User: What surface of this cold-shock protein from Actinomycetota does the nanobody cover?

Target: MESGVVKWFNPEKGFGFIERESGGDVFVHFSDIKADGYRTLNEGEAVQFDVVEGDRGPKATNVTRQV

Starting nanobody: QVQLVESGGGLVQAGDSLRLSCAASGRTSGIGATGWFRQALGKEREFVAVIHLRSGRTYYTDSVKGRFTISRDNAKNTVYLQMNSLKPEDTAVYYCARYEIDTTYVFTGDEYYDYWGQGTQVTVSS

The two are predicted to dock like this:
Amino acid sequence: MESGVVKWFNPEKGFGFIERESGGDVFVHFSDIKADGYRTLNEGEAVQFDVVEGDRGPKATNVTRQV
Amino acid sequence: QVQLVESGGGLVQAGDSLRLSCAASGRTSGIGATGWFRQALGKEREFVAVIHLRSGRTYYTDSVKGRFTISRDNAKNTVYLQMNSLKPEDTAVYYCARYEIDTTYVFTGDEYYDYWGQGTQVTVSS
Repeated sequence: MESGVVKWFNPEKGFGFIERESGGDVFVHFSDIKADGYRTLNEGEAVQFDVVEGDRGPKATNVTRQV
Repeated sequence: QVQLVESGGGLVQAGDSLRLSCAASGRTSGIGATGWFRQALGKEREFVAVIHLRSGRTYYTDSVKGRFTISRDNAKNTVYLQMNSLKPEDTAVYYCARYEIDTTYVFTGDEYYDYWGQGTQVTVSS
């Protein structure tokens, strides 16, 4: 579980990037956002997430907004 | 603002090798990745391989793993697809494509790619 801030998110294409507190960016797809009725993020939002390292590189999963 | 030109296609026999080239011109940033897609007659375009231009991270569709190798020559702004042990099912028009998203994650969906070449035909006879 990591924390970070949404760098940007394109709601029309359904993806964006999170600036990790540990440094660097991680890709997020809308299907990996855990929000009832929400599938978007806003620039500057604080989020929590897991990072999965796969053959295609790091991806954020279980992304939730911090309240 | 980026133009992509494929070359190296042709007619070969099963078991042969062929190398495709994808030369980029125009205003290139060095950011993002270049990939190869292919479209066989009567089928939808499918992902083949991608290389992240700065890190060299590669990813391949399962059907070409161990036979195809994607590589880059950043000094020439060119990406290559070395295709070994070709099979008739590899017959398709091959397209190179590029996106300029600043991430080390590599995308396989064609919706992420902004620049496309015109394609080069590869035909593998049995």

Model: It covers an aromatic strand face, including the target's Phe15, Phe17 and Phe27, and the loop around target Arg56, using CDR3 and CDR2. Numbering runs sequentially along each chain. All structures and binding outcomes here are computed, not measured.

User: The starting design is the current lead. Its Arg57 forms a salt bridge with target Glu53, Phe107 rests on target Phe27, and Thr108 hydrogen-bonds to target Arg56. Do Arg57Thr, Phe107Ala and Thr108Gln leave the target bound more firmly?

Model: No, less firmly, by prediction. No reliable pose emerges. Losing the charge or the ring could explain it.

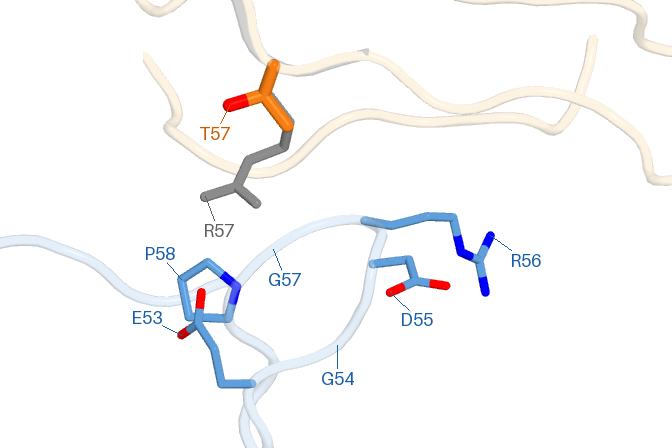
Arg57Thr overlaid on the earlier pose near target Glu53 and Arg56, with the old side chain gray, the new orange and the target blue. Throughout, dashed lines are the polar contacts of just the one model drawn; the text counts only contacts that most of the models share.

User: Binder Thr104, in CDR3, grazes target Arg56 and Pro58. Would you expect Thr104Asn to help?

Model: No, predicted engagement seems unaffected. Asparagine also only brushes the loop, although binder Arg57 gains a hydrogen bond to target Asp55's backbone. The lead stays.

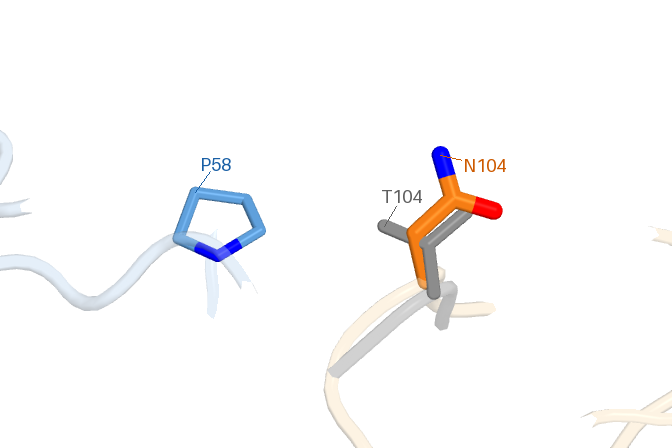
Thr104Asn beside target Pro58.

User: Binder Thr103 touches target Phe17, Thr108 bonds to target Arg56, and Asp114 skims target Lys13. With Thr103Tyr, Thr108Tyr and Asp114Trp, does the binder hold on differently?

Model: Yes, it is predicted to lose hold. Its placement is uncertain, and the bulky rings may crowd these sites.

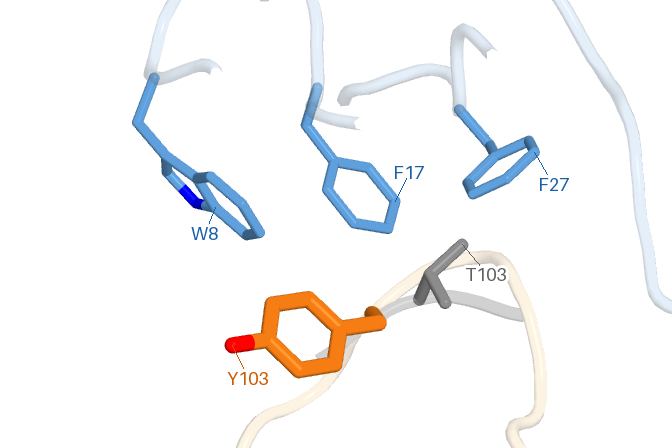
Thr103Tyr near target Trp8, Phe17 and Phe27.

User: Should I prioritize Arg57Ser, Thr104Val and Tyr105Asp? Besides the Arg57 bridge and marginal Thr104, this changes binder Tyr105, which lies against target Phe27, Arg56, Gly57 and Lys59.

Model: No, predicted binding falls sharply. There is no dependable pose, but a short carboxylate seems a poor substitute for a ring spanning face and loop.

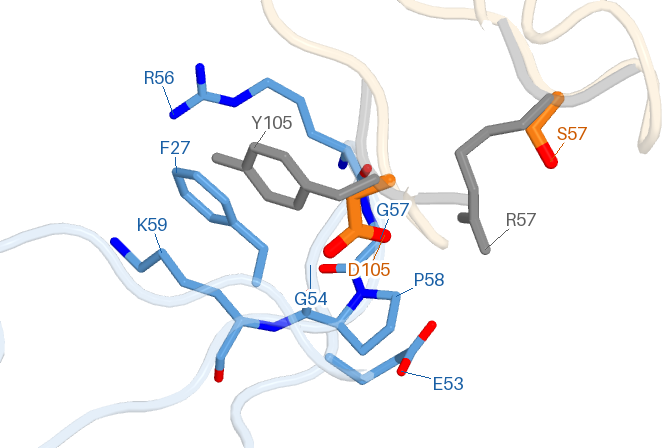
Tyr105Asp and Arg57Ser overlaid on the earlier pose near target Phe27, Glu53 and Arg56.

User: Binder Tyr105 and Phe107 share target Phe27, while Val106 pairs backbone to backbone with target Arg56. Do Tyr105Asn, Val106Tyr and Phe107Trp leave binding intact?

Model: No, they impair predicted binding. The complex is poorly defined, perhaps because this closely fitted stretch cannot absorb so much reshaping.

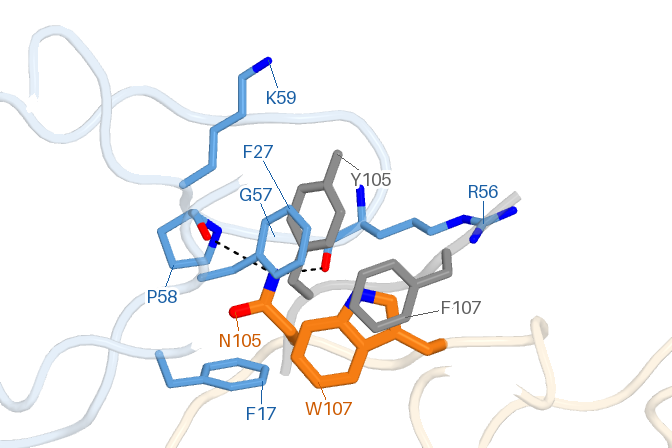
Tyr105Asn and Phe107Trp near target Phe17, Phe27 and Arg56.

User: Binder Tyr112 sits on target Phe15, with Thr108 at target Arg56 and Asp114 near target Lys13. Do Thr108Ser, Tyr112Lys and Asp114Leu give a firmer grip?

Model: No, the predicted grip is far weaker, with no trustworthy pose. Trading a ring for a charge beside phenylalanine is one plausible cost.

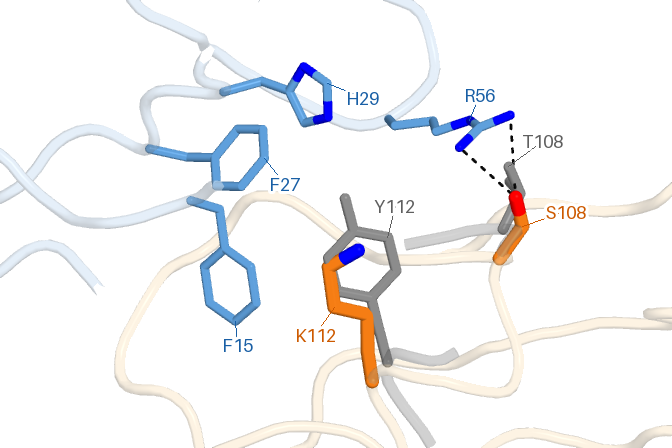
Tyr112Lys and Thr108Ser near target Phe15, His29 and Arg56.

User: In CDR2, Arg57 bridges to target Glu53 and Tyr59 leans on target Asp55 and Arg56. Binder Tyr112 covers target Phe15. Should Arg57Tyr, Tyr59Trp and Tyr112Leu help?

Model: No, they should greatly hinder engagement. The prediction settles on no pose, and with both loop and face contacts altered, the cause stays open.

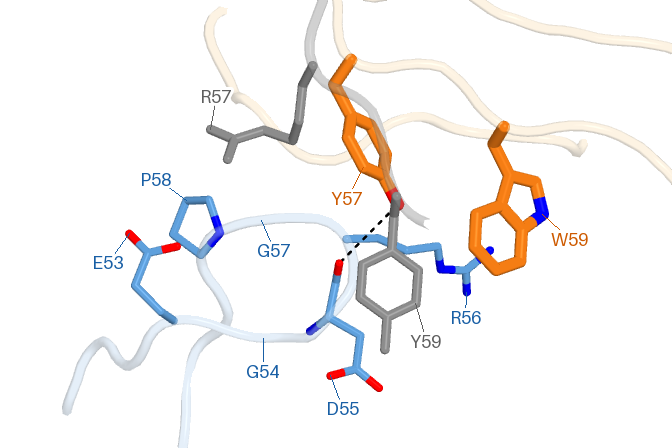
Arg57Tyr and Tyr59Trp near target Glu53, Asp55 and Arg56.

User: Binder Tyr105 also hydrogen-bonds to target Arg56. Does Tyr105Phe alone change the hold?

Model: Not really; it is predicted to be about the same. The ring keeps its packing without that bond, so the hydroxyl looks dispensable. The lead keeps tyrosine.

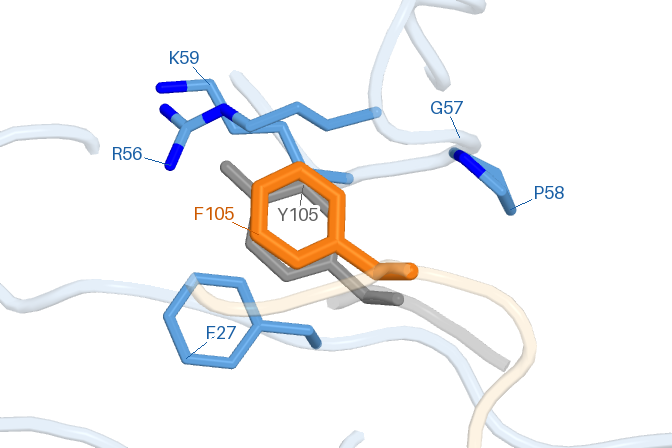
Tyr105Phe beside target Phe27, Arg56 and Lys59.

User: Should I prioritize Tyr105Ser, at that same site between target Phe27 and the loop?

Model: No, predicted binding falls, and the pose becomes unreliable. Set beside the phenylalanine result, this suggests the ring's packing is what counts.

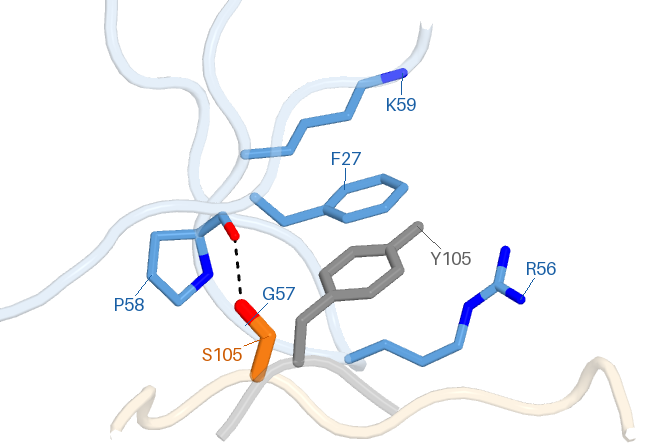
Tyr105Ser near target Phe27, Arg56 and Lys59.

User: Binder Ile101, in CDR3, contacts target Phe15 and Phe17. Does Ile101Phe leave binding intact?

Model: Yes, and it improves predicted binding. Phenylalanine keeps those neighbours and reaches target Trp8, probably because a broad ring covers more of the aromatic face. This becomes the current lead.

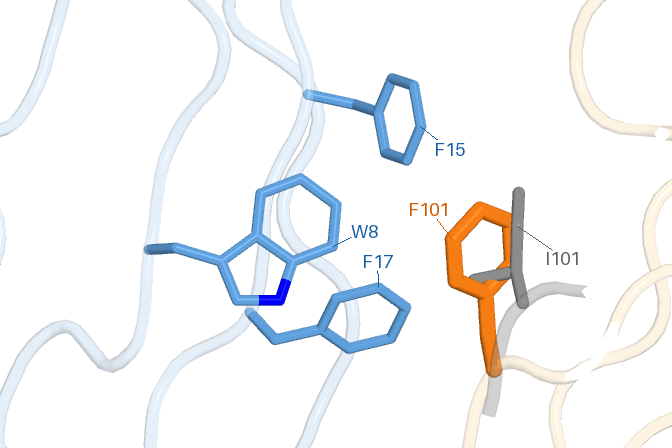
Ile101Phe against target Trp8, Phe15 and Phe17.

User: Binder Tyr99 has no steady contact, Asp102 grazes target Asp25, and Thr104 skims the target loop. Do Tyr99Phe, Asp102Ala and Thr104Asn leave the target bound more firmly?

Model: Yes, more firmly in the prediction, and all are carried forward. The new residues make little contact themselves. Binder Tyr59 and Arg57 gain hydrogen bonds to target Asp55, and Tyr112 reaches target Phe27, while Arg57 loses its loop packing and Tyr105 its hydrogen bond. Removing an acid near target Asp25 may ease repulsion, but this step doesn't isolate that.

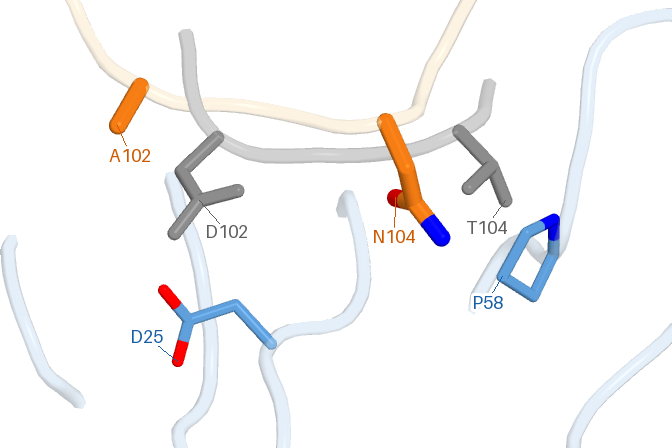
Thr104Asn and Asp102Ala near target Asp25 and Pro58.

User: Binder His52 lacks steady contact, Thr103 touches target Phe17, and Tyr105 lies on target Phe27 and the loop. Would you expect His52Phe, Thr103Ser and Tyr105Phe to help?

Model: Yes, they should help, and this variant becomes the current lead. Ser103 and Phe105 keep their predecessors' contacts, and Phe52 stays clear. Binder Asn104 now bonds to target Asp25's backbone and packs against target Pro58, while Arg57 bonds to target Arg56's backbone. The loops may seat better, though no single replacement earns the credit.

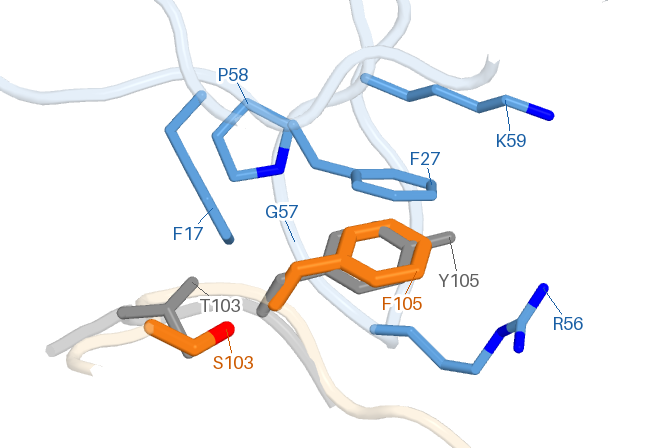
Tyr105Phe and Thr103Ser near target Phe17, Phe27 and Pro58.

User: Binder Phe105 spans target Phe27 and the loop, Thr108 bonds to target Arg56, and Tyr112 covers target Phe15 and Phe27. Do Phe105Tyr, Thr108Ser and Tyr112Ile change the hold?

Model: Yes, the predicted hold is much weaker. Tyr105 adds target Phe17 and Ser108 keeps the bond, but Ile112 loses target Phe27. Since tyrosine served at 105 before, the lost ring at 112 is a reasonable suspect.

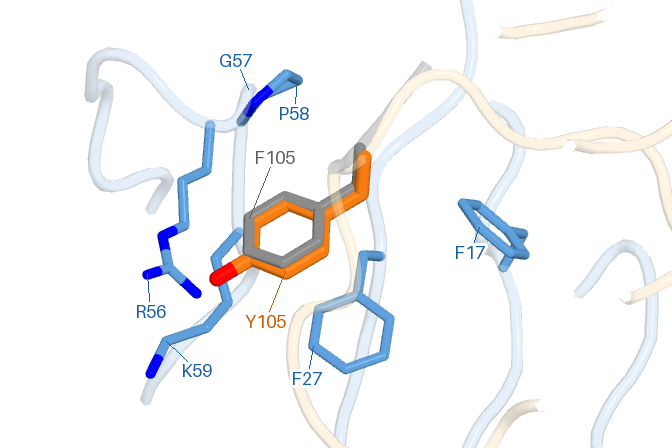
Phe105Tyr beside target Phe17, Phe27 and Arg56.

User: Binder Phe107 now touches target Phe15, Phe17 and Phe27, between Phe105 and Thr108 at the target loop. Should I prioritize Phe105Ile, Phe107Trp and Thr108Trp?

Model: No, predicted binding drops steeply, leaving no credible pose. Isoleucine lacks the flat ring, and the tryptophans may not fit.

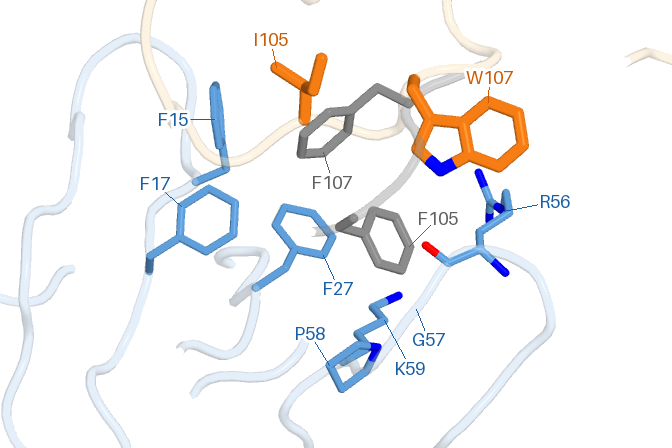
Phe105Ile and Phe107Trp overlaid on the earlier pose near target Phe15, Phe17 and Phe27.

User: Binder Tyr59 bonds to target Asp55, while Phe101 and Phe107 cover the aromatic face. Do Tyr59Arg, Phe101Leu and Phe107Leu leave binding intact?

Model: No, they badly impair predicted binding. Leu101 retains only target Trp8, and Leu107 has no steady contact. Arg59 bonds to target Asp55's backbone, but binder Arg57 loses its backbone bonds. Binder Phe99 moves onto the face, apparently without compensating. Greasy side chains alone seem insufficient here.

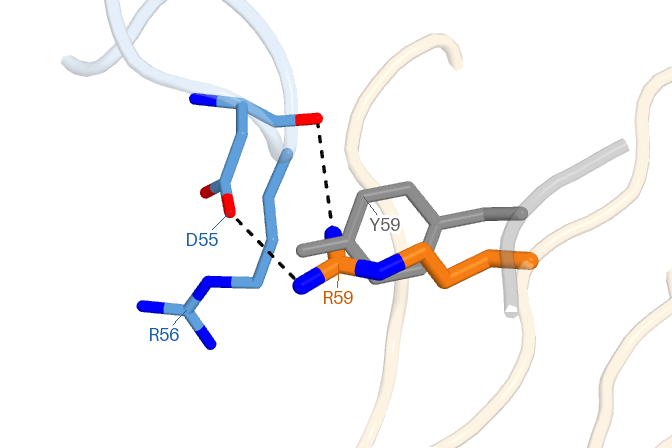
Tyr59Arg beside target Asp55 and Arg56.

User: Binder Arg57, Tyr59 and Phe105 all contact the target loop. Do Arg57Lys, Tyr59Lys and Phe105Gln bind it more firmly?

Model: No, far less firmly by prediction, with no convincing pose. Lysine keeps arginine's charge without its forked hydrogen-bond donors, and the lost rings could matter too.

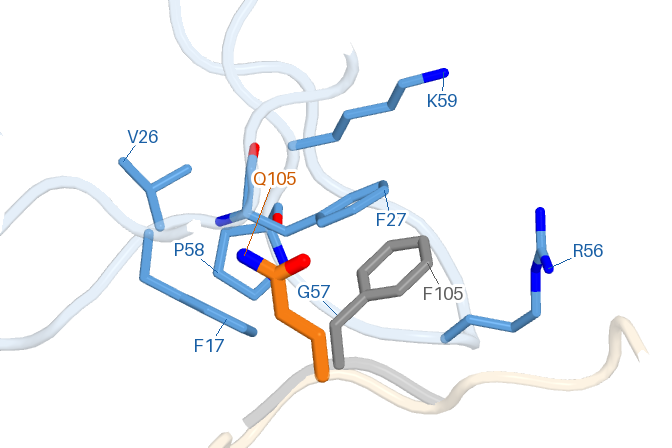
Phe105Gln overlaid on the earlier pose near target Phe27, Arg56 and Pro58.

User: Binder Arg57 bonds to the target loop's backbone, Phe101 reaches target Trp8, and Glu111 brushes target Lys13. Should Arg57Ser, Phe101Leu and Glu111Lys help?

Model: No, they should strongly hinder engagement. The modelled pose is unreliable. Shorter side chains may forfeit contacts, and Lys111 could repel target Lys13.

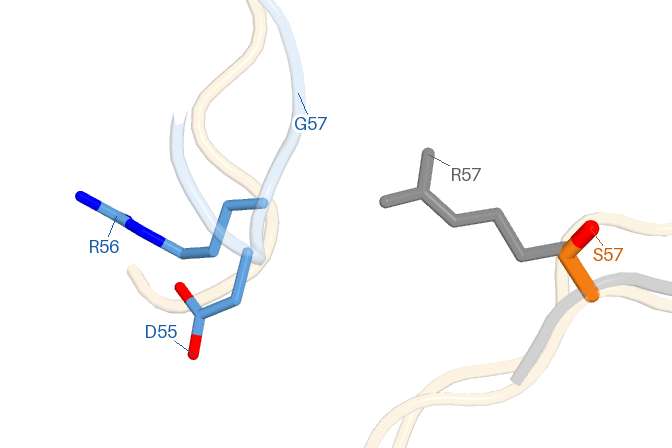
Arg57Ser overlaid on the earlier pose near target Asp55, Arg56 and Gly57.

User: Binder Phe101, Phe105 and Tyr112 all lie on the target's aromatic face. With Phe101Tyr, Phe105His and Tyr112Phe, does the binder hold on differently?

Model: Yes, it is predicted to lose much of its hold. Tyr101 and Phe112 keep the same neighbours. His105 bonds to the loop's backbone but stops packing on target Gly57 and Pro58, and binder Arg57 loses its bond to target Arg56. The smaller, polar ring may be responsible, though the contacts don't settle it.

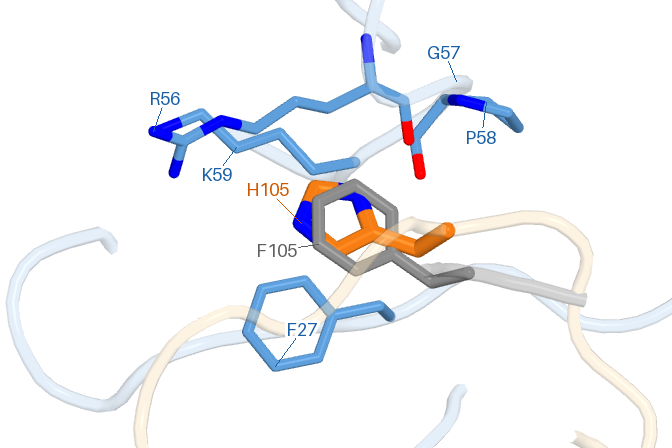
Phe105His beside target Phe27, Arg56 and Pro58.

User: Which design is best overall, and what does this target want?

Model: The best carries His52Phe, Tyr99Phe, Ile101Phe, Asp102Ala, Thr103Ser, Thr104Asn and Tyr105Phe. It has a confident modelled interface and is predicted to bind far better than the start.

Final nanobody: QVQLVESGGGLVQAGDSLRLSCAASGRTSGIGATGWFRQALGKEREFVAVIFLRSGRTYYTDSVKGRFTISRDNAKNTVYLQMNSLKPEDTAVYYCARFEFASNFVFTGDEYYDYWGQGTQVTVSS

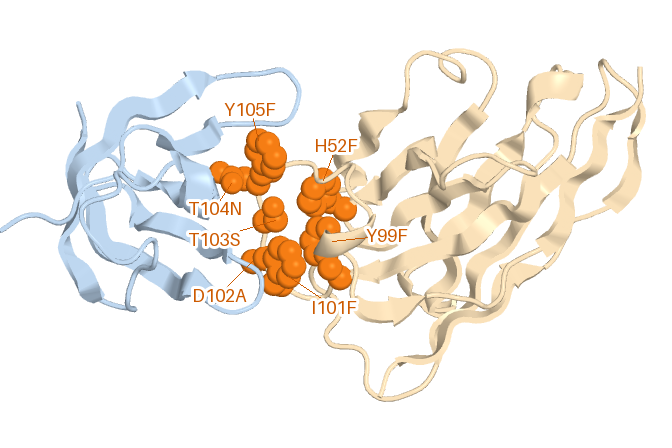
The final complex, with the target pale blue, the binder pale orange and the changed side chains as orange spheres.

The predictions favor aromatic rings over the target's Trp8, Phe15, Phe17 and Phe27: phenylalanine at binder 101 and 107, phenylalanine or tyrosine at 105, and tyrosine at 112. Single replacements support this at 101 and 105, while the rest is inferred from combinations.

Around that core, they favor hydrogen bonds to the target's Asp55 and Arg56 from binder Arg57, Tyr59, Thr108 and the Val106 backbone. Compact residues suit binder 102 to 104, and the best design pairs binder Asp114 with target Lys13. They argue against small or polar residues at binder 105 and, more tentatively, against replacing Arg57, trading the core rings for aliphatic or charged side chains, or adding bulk at 103 and 106 to 108.